# Nanobody design against an ERAP1-like C-terminal domain

The target is the ERAP1-like C-terminal domain-containing protein from *Halocaridina rubra*.

Target: MNVYTSQRYMLDLIIPLYESTASQESYDNVQQQQLNTLATAWACGLGYDDCIEMAVNLYAKWMKDPDDISIINPNIKKTVYCTAIAEGGGKDWEFAWSKYLEAESSFERGKLLEAMGCTRNTEILHRYLEKAFTKGSRIKQMDALVVFYSVAKNVVGRDVAWNFLRQNGRSIYEQ

Starting design, a nanobody numbered sequentially along its chain: QVQLVESGGGLVQPGRSLRLSCAASGYSISGFRAAWYRQAPGKQRELVASITKSGLTNYADSVKGRFTISRDNGKNTVYLQMNSLKPEDTAVYYCNVGYYLYWGQGTQVTVSS

A model of the two together, with the target as the first chain:
């Protein structure tokens, strides 16, 4: 079976599903909410422009009104954070960092921690890894692997993570 | 099956220009983010430029003001205009659509006296 044929087939299913669920204000049906979550994650993750632009716009609104927790629906927060940071620059990353430091919920901290690994700026990714593996950092030792995996699965982050591991392997092991 | 074919690379002198093209076949890329990456020998792959259908663009700091990404959805093609080329721009340039979905084979750009 050709990988490209399977990817095309998946896109033909996901795009209509994303479009049909994206405009809903509320979900009376758990299955429908789960479908929107899935379709949004796949559509944005595969680089569908309508999804990317939605995520970038919602994140920008949140940056302008940081205390309004209603701007981004909870079920798509993970995808919106990652996508906006992937398409953004240093200011988008630093906003996520500030929100990570403020977050009281472990679920919200986890979403932000993963999303900060989505930046396409390799200098930021390197510094993020350093933050995660520095003693006394604001990132807990148990969460350092989340940072590493988030960077490693990033399209530009695999080599950054590999080089970091090569250069710092003893230090990582001791932590 | 989807194919991305890059063209327009070559050997040029510093200060000159090249225009890279990435022609897609087998699927319309008009709804998807497109990007150019590059990789020099011994270095990590880096994002050069990206573009969405509405024109949201991102550029690496090292190429800002010199390179312009564009797309022609009617031709199912993505372009990279590279002006004021420097030796440090020497690399294999890869076209990418949909973050991980499709990659071209790469085209060599060499900037040398």
């Amino acid at each position: 079976m050709n990988v490209y044929t399977s990817q095309r087939y998946m896109l033909d299913l996901i795009i209509p599903l994303y479009e049909s669920t994206a405009s809903q204000e509320s979900y009376d049906n758990v299955q429908q909410q789960q479908l929107n979550t899935l379709a949004t994650a796949w559509a944005c993750g595969l680089g569908y422009d309508d999804c990317i632009e939605m995520a970038v716009n919602l994140y920008a609104k949140w940056m302008k009104d940081p205390d309004d927790i209603s701007i981004i629906n909870p079920n798509i927060k993970k995808t919106v954070y990652c996508t906006a940071i992937a398409e953004g620059g240093g200011k988008d990353w630093e906003f996520a960092w500030s929100k990570y430091l403020e977050a009281e919920s472990s679920f919200e901290r986890g979403k932000l921690l993963e999303a900060m690994g989505c930046t396409r700026n390799t200098e930021i990714l390197h510094r993020y890894l350093e933050k995660a593996f520095t003693k006394g950092s604001r990132i807990k030792q148990m969460d350092a692997l989340v940072v590493f995996y988030s960077v490693a699965k990033n399209v530009v982050g695999r080599d950054v993570a590999w080089n970091f591991l090569r250069q710092n392997g003893r230090s990582i092991y001791e932590q | 099956q989807v194919q991305l074919v890059e063209s327009g690379g070559g050997l040029v002198q510093p200060g000159r220009s090249l225009r890279l093209s990435c022609a897609a076949s087998g699927y319309s890329i008009s709804g998807f983010r497109a990007a150019w990456y590059r990789q020099a020998p011994g270095k990590q792959r880096e994002l050069v430029a990206s573009i969405t259908k509405s024109g949201l663009t991102n550029y690496a700091d090292s190429v800002k003001g010199r390179f312009t990404i564009s797309r022609d959805n009617g031709k199912n093609t993505v372009y990279l205009q590279m002006n004021s080329l420097k030796p440090e721009d020497t690399a294999v340039y890869y076209c990418n659509v949909g973050y991980y979905l499709y990659w071209g084979q790469g085209t060599q750009v060499t900037v040398s006296s």

The structures and the binding outcomes described here were all computed, none was measured, and every effect on binding is therefore a prediction.

## 1. Thr52Val/Ser54Tyr

Both substitutions fell in CDR2 of the starting design, the first incumbent. The binder's Thr52 lay against the target's Asp49 and hydrogen-bonded to Glu53. Ser54 also bonded to Glu53, through both its backbone and its side chain.

The variant was expected to be a much stronger binder and became the incumbent, carrying Val52 and Tyr54 forward. Val52 kept the contact with Asp49 and added one with the target's Ile52, while Tyr54 only grazed Glu53. The new nonpolar contact with Ile52 may have helped, but the pair was not separated, and the loss of hydrogen bonds to Glu53 makes the size of the gain hard to explain.

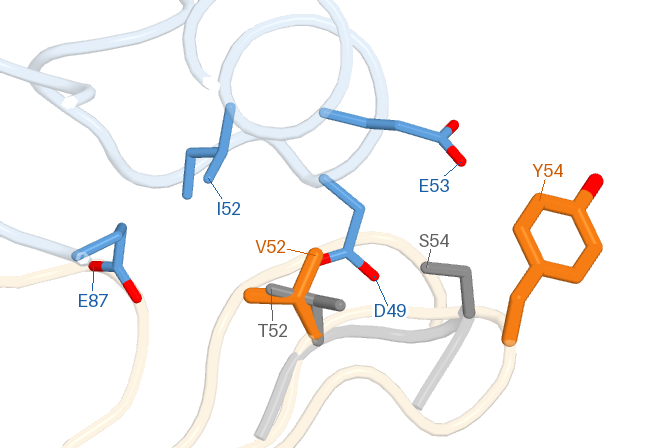
Close-up of Thr52Val/Ser54Tyr with the target's Asp49, Ile52, Glu53 and Glu87; old side chains are gray, new ones orange and the target's residues blue. Throughout, dashed lines are the polar contacts of just the one model drawn; the text goes by what most predictions agree on, which may be fewer bonds.

## 2. Val52Gly

This substitution returned to CDR2, where the binder's Val52 rested on the target's Asp49 and Ile52. Glycine has no side chain with which to do the same.

By the model, the variant was far less likely to bind, and the incumbent stayed. Its placement on the target was too uncertain for new contacts to be read. The likely reason is the loss of the side chain that had covered Asp49 and Ile52, perhaps along with added backbone flexibility.

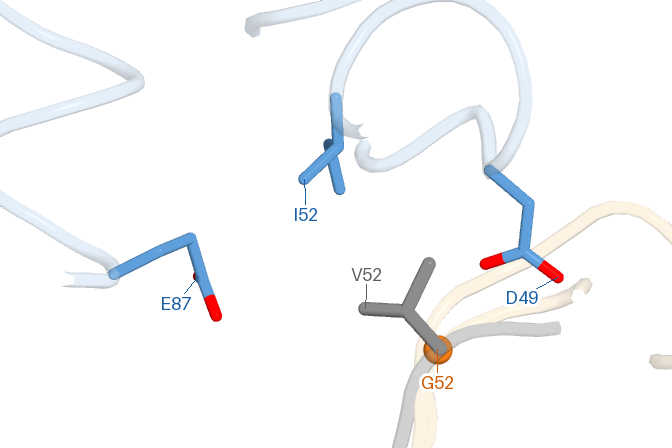
Close-up of Val52Gly, laid onto the earlier design's pose, with the target's Asp49, Ile52 and Glu87.

## 3. Ala34Thr/Tyr99Arg

Ala34, in CDR1, had no steady contact with the target. Tyr99, in CDR3, lay against the target's Gly47, Ile52 and Arg120 and hydrogen-bonded to Glu87. The variant put a slightly larger, polar residue at the first position and a long, positively charged one at the second.

The calculation strongly disfavored it, and the incumbent was kept. No reliable pose emerged. Arginine would bring a positive charge close to the target's Arg120 and give up the aromatic ring, a plausible cause, though Ala34Thr may have contributed.

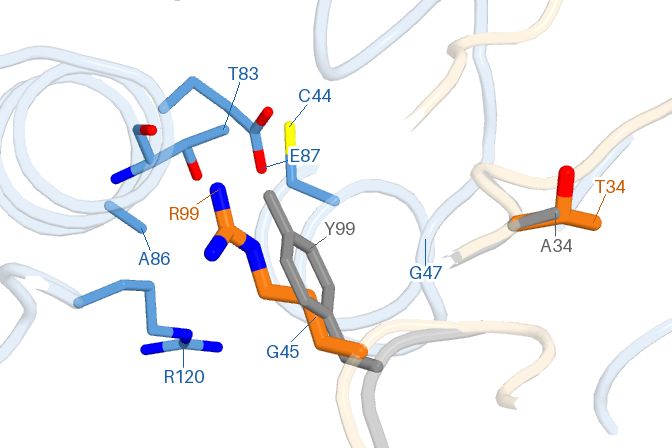
Close-up of Ala34Thr/Tyr99Arg, laid onto the earlier design's pose, with the target's Cys44, Gly45, Gly47, Thr83, Ala86, Glu87 and Arg120.

## 4. Gly98Leu

Gly98 sat in CDR3, just before Tyr99, and made only light contact with the target's Gly45, Leu46 and Gly47. Leucine added a bulky nonpolar side chain there.

The variant ranked worse in silico, a plain loss rather than a large one, and the incumbent stood. Leu98 touched only Leu46, and lightly. Elsewhere, the binder's Gln44 lost its contact with Asp159, and its Leu101 lost Leu11. The extra bulk probably disturbed the fit of the loop without earning a contact of its own.

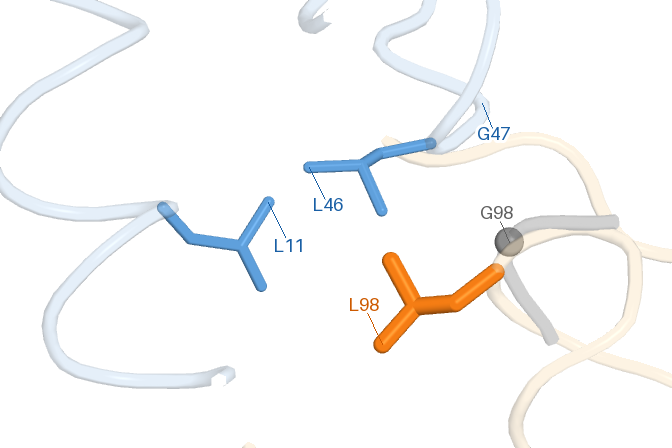
Close-up of Gly98Leu with the target's Leu11, Leu46 and Gly47.

## 5. Tyr99Phe

Here the CDR3 residue Tyr99 was changed alone. It touched the target's Gly47, Ile52 and Arg120 and hydrogen-bonded to Glu87. Phenylalanine keeps the ring and removes only the hydroxyl.

The variant was expected to be a much weaker binder, so Tyr99 remained in the incumbent. Phe99 still lay against Gly47, Ile52 and Arg120, and also reached Gly45. The binder's Ser50 picked up a hydrogen bond to Glu87, while the backbone bond from Gly26 to Arg8 disappeared. With the ring's contacts largely intact, the missing hydroxyl, and its bond to Glu87, is the likeliest cause.

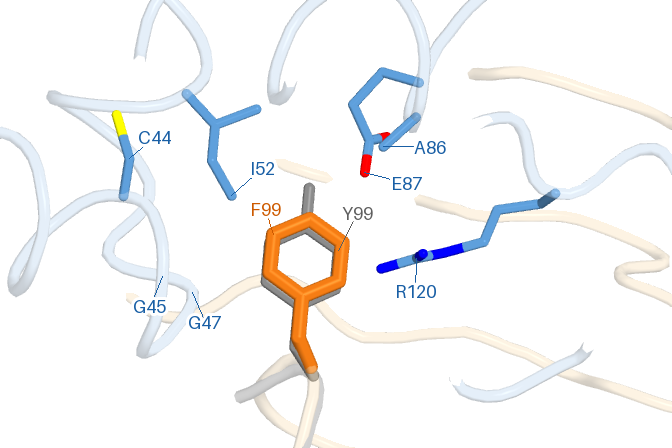
Close-up of Tyr99Phe with the target's Cys44, Gly45, Gly47, Ile52, Ala86, Glu87 and Arg120.

## 6. Tyr99Ala/Leu101Ile

Two CDR3 residues changed together. Tyr99 had the contacts just described, and Leu101 nestled against the target's Gln7, Leu11 and Leu46. Alanine cut the first side chain to a stub; isoleucine changed only the shape of the second.

The variant far underperformed the incumbent in silico and was not adopted. Ala99 met only Leu46, and Ile101 only Gln7. The binder's Tyr100 gained a hydrogen bond and a contact with Arg120, but contacts from Gly26, Tyr27 and Tyr37 were lost. Removing the large, polar-tipped ring at 99 probably mattered, though the share due to Leu101Ile is unknown.

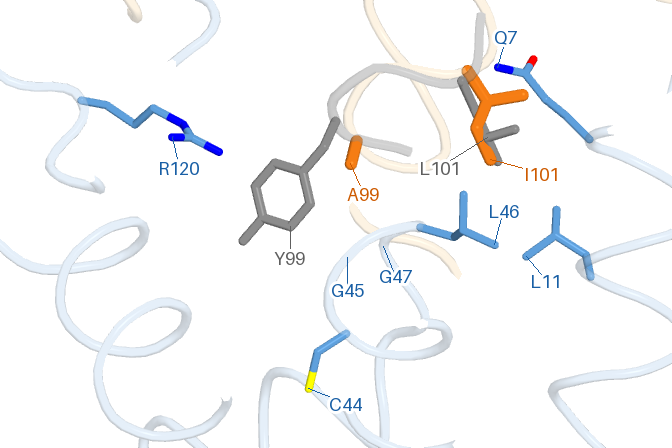
Close-up of Tyr99Ala/Leu101Ile with the target's Gln7, Leu11, Cys44, Gly45, Leu46, Gly47 and Arg120.

## 7. Gly26Gln/Phe32His

Both positions were in CDR1. Gly26 made a backbone hydrogen bond to the target's Arg8. Phe32 lay against Leu11 and Tyr48, and its backbone bonded to Asp49. The variant added a long polar side chain at 26 and a smaller, more polar ring at 32.

It ranked far worse by prediction, leaving the incumbent in place. The modelled position was not dependable enough to list contacts. Histidine is a poorer match than phenylalanine for a nonpolar neighbor such as Leu11, which may explain part of the loss; the effect of Gly26Gln cannot be told apart.

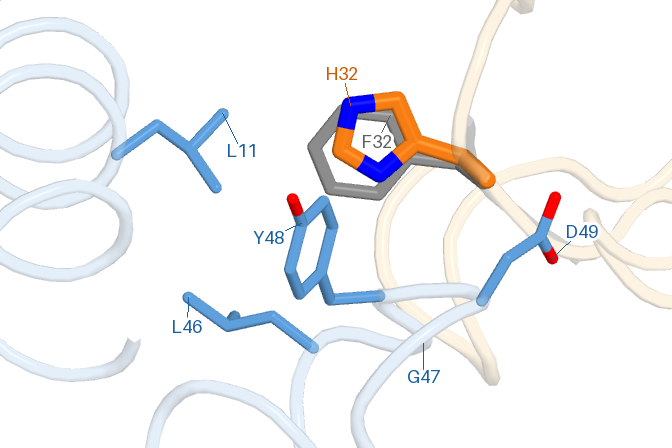
Close-up of Phe32His, laid onto the earlier design's pose, with the target's Leu11, Leu46, Gly47, Tyr48 and Asp49.

## 8. Tyr27Trp/Phe32Tyr

CDR1 changed again, this time with aromatic residues replacing aromatic residues. Tyr27 leaned on the target's Arg8 and Leu11, and Phe32 on Leu11 and Tyr48. Tryptophan is larger than tyrosine, and tyrosine adds a hydroxyl to phenylalanine's ring.

The model rated the variant far less likely to bind, and the incumbent was retained. Its pose could not be trusted, so the new contacts are unknown. The added size at 27 or the added polar group at 32 may have spoiled a close fit, but the pair does not show which.

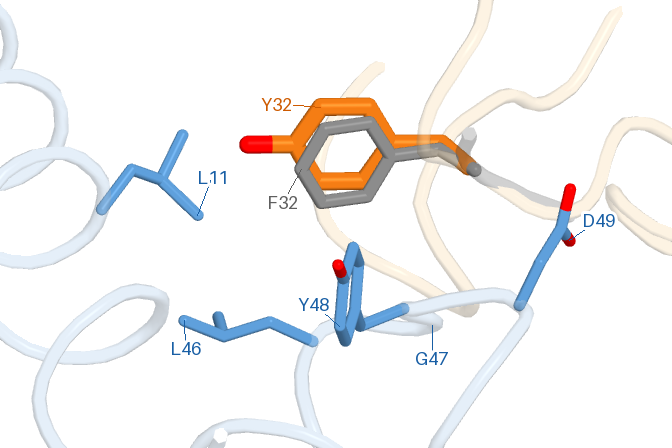
Close-up of Phe32Tyr, laid onto the earlier design's pose, with the target's Leu11, Leu46, Gly47, Tyr48 and Asp49.

## 9. Tyr27Lys/Tyr100Phe

Tyr27 in CDR1 touched the target's Arg8 and Leu11. Tyr100 in CDR3 lay against Val155, and its side chain hydrogen-bonded to the backbone of Lys153 and Val155. The variant placed a positive charge at 27 and removed the hydroxyl at 100.

It was strongly disfavored by the calculation, and neither substitution was carried forward. The model gave no clear placement. Lysine near Arg8 would set like charges together, and Phe100 could not make the side-chain hydrogen bonds; either could account for the result.

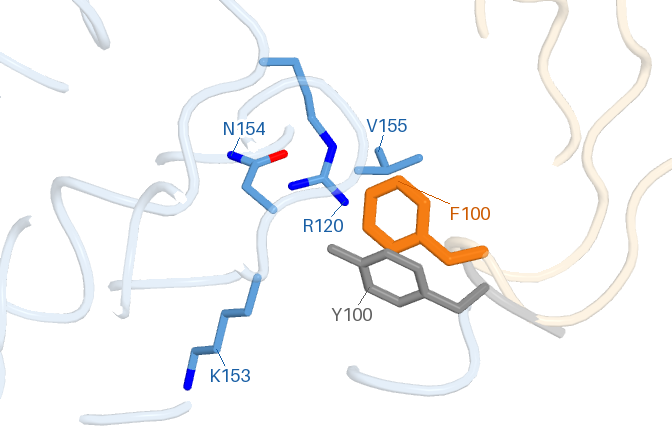
Close-up of Tyr100Phe, laid onto the earlier design's pose, with the target's Arg120, Lys153, Asn154 and Val155.

## 10. Gly31Tyr/Arg33Phe

Gly31, in CDR1, paired backbone to backbone with the target's Asp49. Arg33, two residues on, made backbone hydrogen bonds with Gly47 and Asp49, while its side chain touched Gly47, Ile52 and Glu87. It formed a salt bridge with Glu87 but also sat near the like-charged Arg120. The variant introduced two aromatic side chains.

It was expected to be a much weaker binder, and the incumbent held. No contacts could be assigned with confidence. Tyrosine adds bulk where glycine had none, and phenylalanine offers no polar group to Glu87; both are possible causes, and they were not separated.

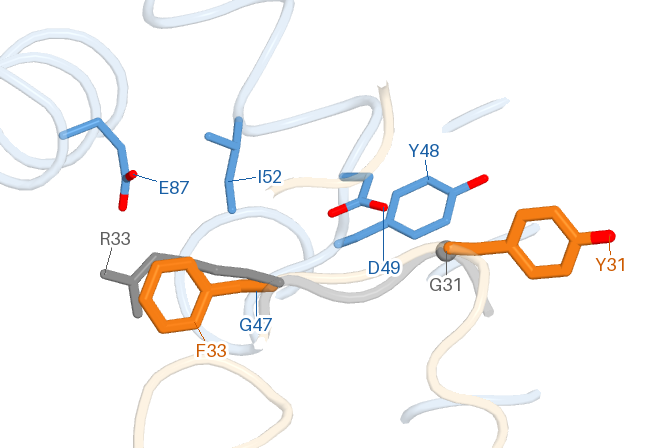
Close-up of Gly31Tyr/Arg33Phe, laid onto the earlier design's pose, with the target's Gly47, Tyr48, Asp49, Ile52 and Glu87.

## 11. Val52His

In CDR2, the incumbent's Val52 still covered the target's Asp49 and Ile52. Histidine replaced this compact, branched side chain with a larger, polar ring.

The variant ranked far worse in silico, and Val52 was kept. How it would sit on the target remained unresolved. The ring was probably too large for a place that had held a small side chain.

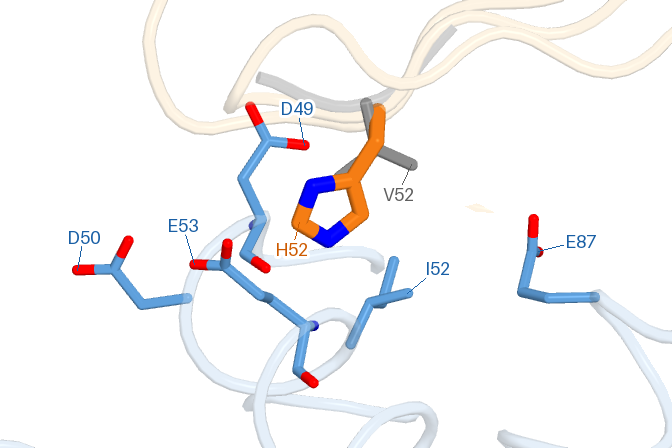
Close-up of Val52His, laid onto the earlier design's pose, with the target's Asp49, Asp50, Ile52, Glu53 and Glu87.

## 12. Val52Met/Tyr99Lys

This variant joined CDR2 and CDR3. Val52 touched the target's Asp49 and Ile52; Tyr99 touched Gly47, Ile52 and Arg120 and hydrogen-bonded to Glu87. Methionine is longer and more flexible than valine, and lysine exchanges an aromatic ring for a charged chain.

By the model it was far less likely to bind, and the incumbent was unchanged. The pose was again too doubtful to interpret. Lysine's charge near Arg120 is a likely problem, but Val52Met may have added to it.

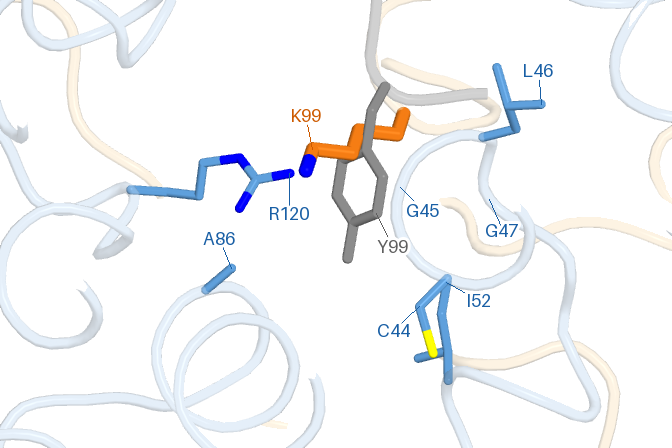
Close-up of Tyr99Lys with the target's Cys44, Gly45, Leu46, Gly47, Ile52, Ala86 and Arg120.

## 13. Arg33Gly

Arg33 in CDR1 was now changed alone. Its backbone bonded to the target's Gly47 and Asp49, and its side chain reached Gly47, Ile52 and Glu87, with Arg120 nearby. Glycine removed the whole side chain.

The calculation strongly disfavored the variant, so Arg33 stayed in the incumbent. No firm pose was available. Losing every side-chain contact at this position is the probable reason.

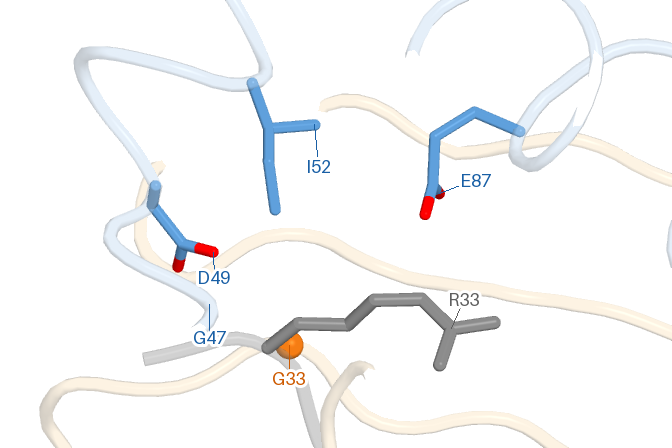
Close-up of Arg33Gly with the target's Gly47, Asp49, Ile52 and Glu87.

## 14. Arg33Gln

The same arginine, with its salt bridge to the target's Glu87 and its like-charged neighbor Arg120, was replaced by glutamine, which is shorter and polar but uncharged.

The variant outperformed the incumbent in silico by a plain margin and took its place, with Gln33 carried forward. The backbone bonds to Gly47 and Asp49 survived, as did the side-chain contacts with Gly47 and Ile52. The salt bridge was gone. The binder's Ser50 gained a hydrogen bond to Arg120, and its Leu101 lost Leu46. Relief from the repulsion with Arg120 may have outweighed the lost salt bridge.

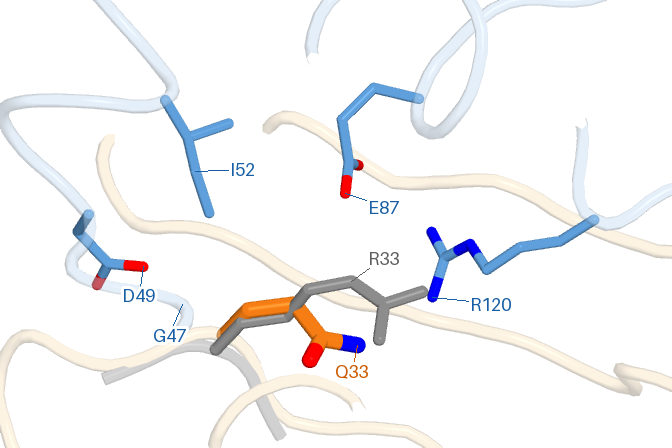
Close-up of Arg33Gln with the target's Gly47, Asp49, Ile52, Glu87 and Arg120.

## 15. Thr57Ile/Val52Thr

Both substitutions were in CDR2. Val52 lay against the target's Asp49 and Ile52, while Thr57 had no steady contact. The variant restored the starting design's threonine at 52 and placed a nonpolar isoleucine at 57.

It ranked better by prediction, again by a plain margin, and became the incumbent with both substitutions. Thr52 kept both contacts, and Ile57 still had none. Elsewhere in the binder, Gln33 gained a hydrogen bond to Glu87, and Tyr54 gained a contact with Asp49 and a hydrogen bond to Asp50. Gln33 lost its side-chain contact with Gly47, and Leu56 lost Val56. The new polar bonds may explain the gain, but not which substitution brought it.

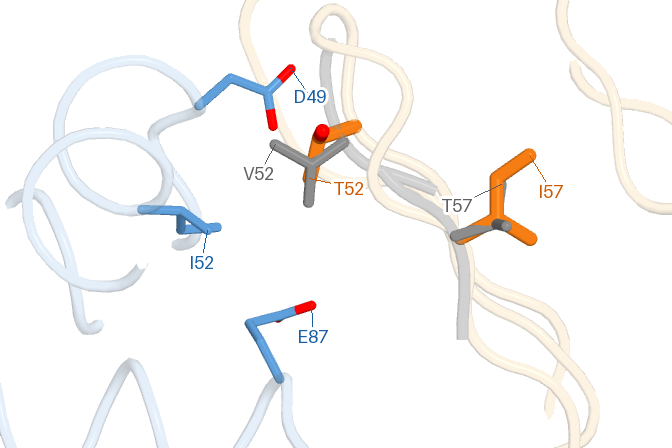
Close-up of Val52Thr/Thr57Ile with the target's Asp49, Ile52 and Glu87.

## 16. Tyr99Leu/Leu101His

In CDR3, Tyr99 now touched the target's Gly45, Gly47, Ile52 and Arg120 and hydrogen-bonded to Glu87. Leu101 lay against Gln7 and Leu11, with a backbone bond to Gln7. The variant put a nonpolar chain at 99 and a polar ring at 101.

It was expected to be a much weaker binder, and the incumbent remained. No contacts could be read from its uncertain pose. Leucine cannot form tyrosine's hydrogen bond to Glu87, and histidine suits Leu11 less well than leucine; the two effects remain tangled.

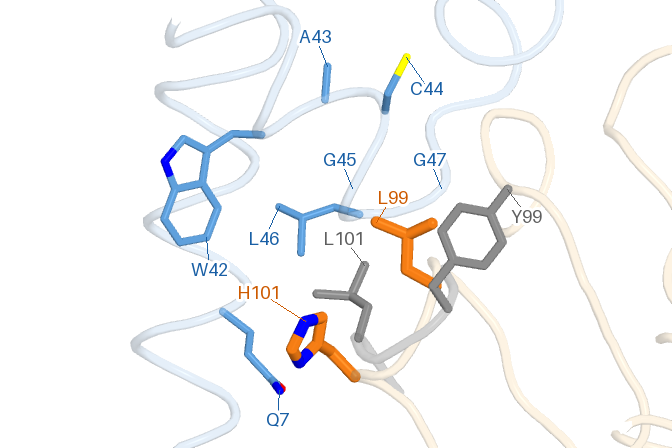
Close-up of Tyr99Leu/Leu101His, laid onto the earlier design's pose, with the target's Gln7, Trp42, Ala43, Cys44, Gly45, Leu46 and Gly47.

## The final design

The best design overall was the Val52Thr/Thr57Ile variant, predicted to be a far stronger binder than the starting design. It differs from that design by Arg33Gln, Ser54Tyr and Thr57Ile, since position 52 ended as the original threonine.

Final design: QVQLVESGGGLVQPGRSLRLSCAASGYSISGFQAAWYRQAPGKQRELVASITKYGLINYADSVKGRFTISRDNGKNTVYLQMNSLKPEDTAVYYCNVGYYLYWGQGTQVTVSS

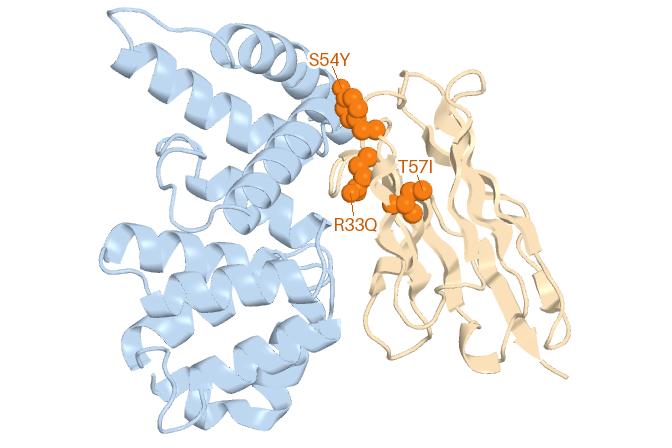
The whole final complex, with the target pale blue, the binder pale orange and the side chains that differ from the start shown as orange spheres.

## What this target wants from a binder

The predictions favor a binder that meets the target's acidic residues, Asp49, Asp50, Glu53 and Glu87, with well-placed polar groups, while nearby side chains cover Leu11 and Ile52.

Position 99 gave the most consistent lesson. It favors tyrosine, whose ring and hydroxyl both seem to count: phenylalanine alone was predicted to be far worse, and alanine, leucine, arginine and lysine all failed to help in paired variants. Position 33 favors an uncharged polar side chain. Glutamine ranked above arginine, and glycine far below it; phenylalanine did badly too, but alongside Gly31Tyr.

Position 52 favors a small, branched side chain. Valine and threonine were both accepted, whereas glycine and histidine were each far worse alone. Tyrosine at 54 ended in contact with Asp49, Asp50 and Glu53, but its own contribution was never isolated. Nor was that of isoleucine at 57, which touches nothing steadily.

Other positions carry more doubt because their substitutions came in pairs. The results are consistent with keeping Tyr27, Phe32, Tyr100 and Leu101, and with leaving Gly26 and Gly31 free to make their backbone bonds. Lys53, which forms a salt bridge with Asp50, was never varied.

The predictions advise against bulk at Gly98, and against removing the side chain at 33 or 52. They also suggest caution in adding positive charge near Arg120 or Arg8, though the evidence for Arg8 comes from a single paired variant.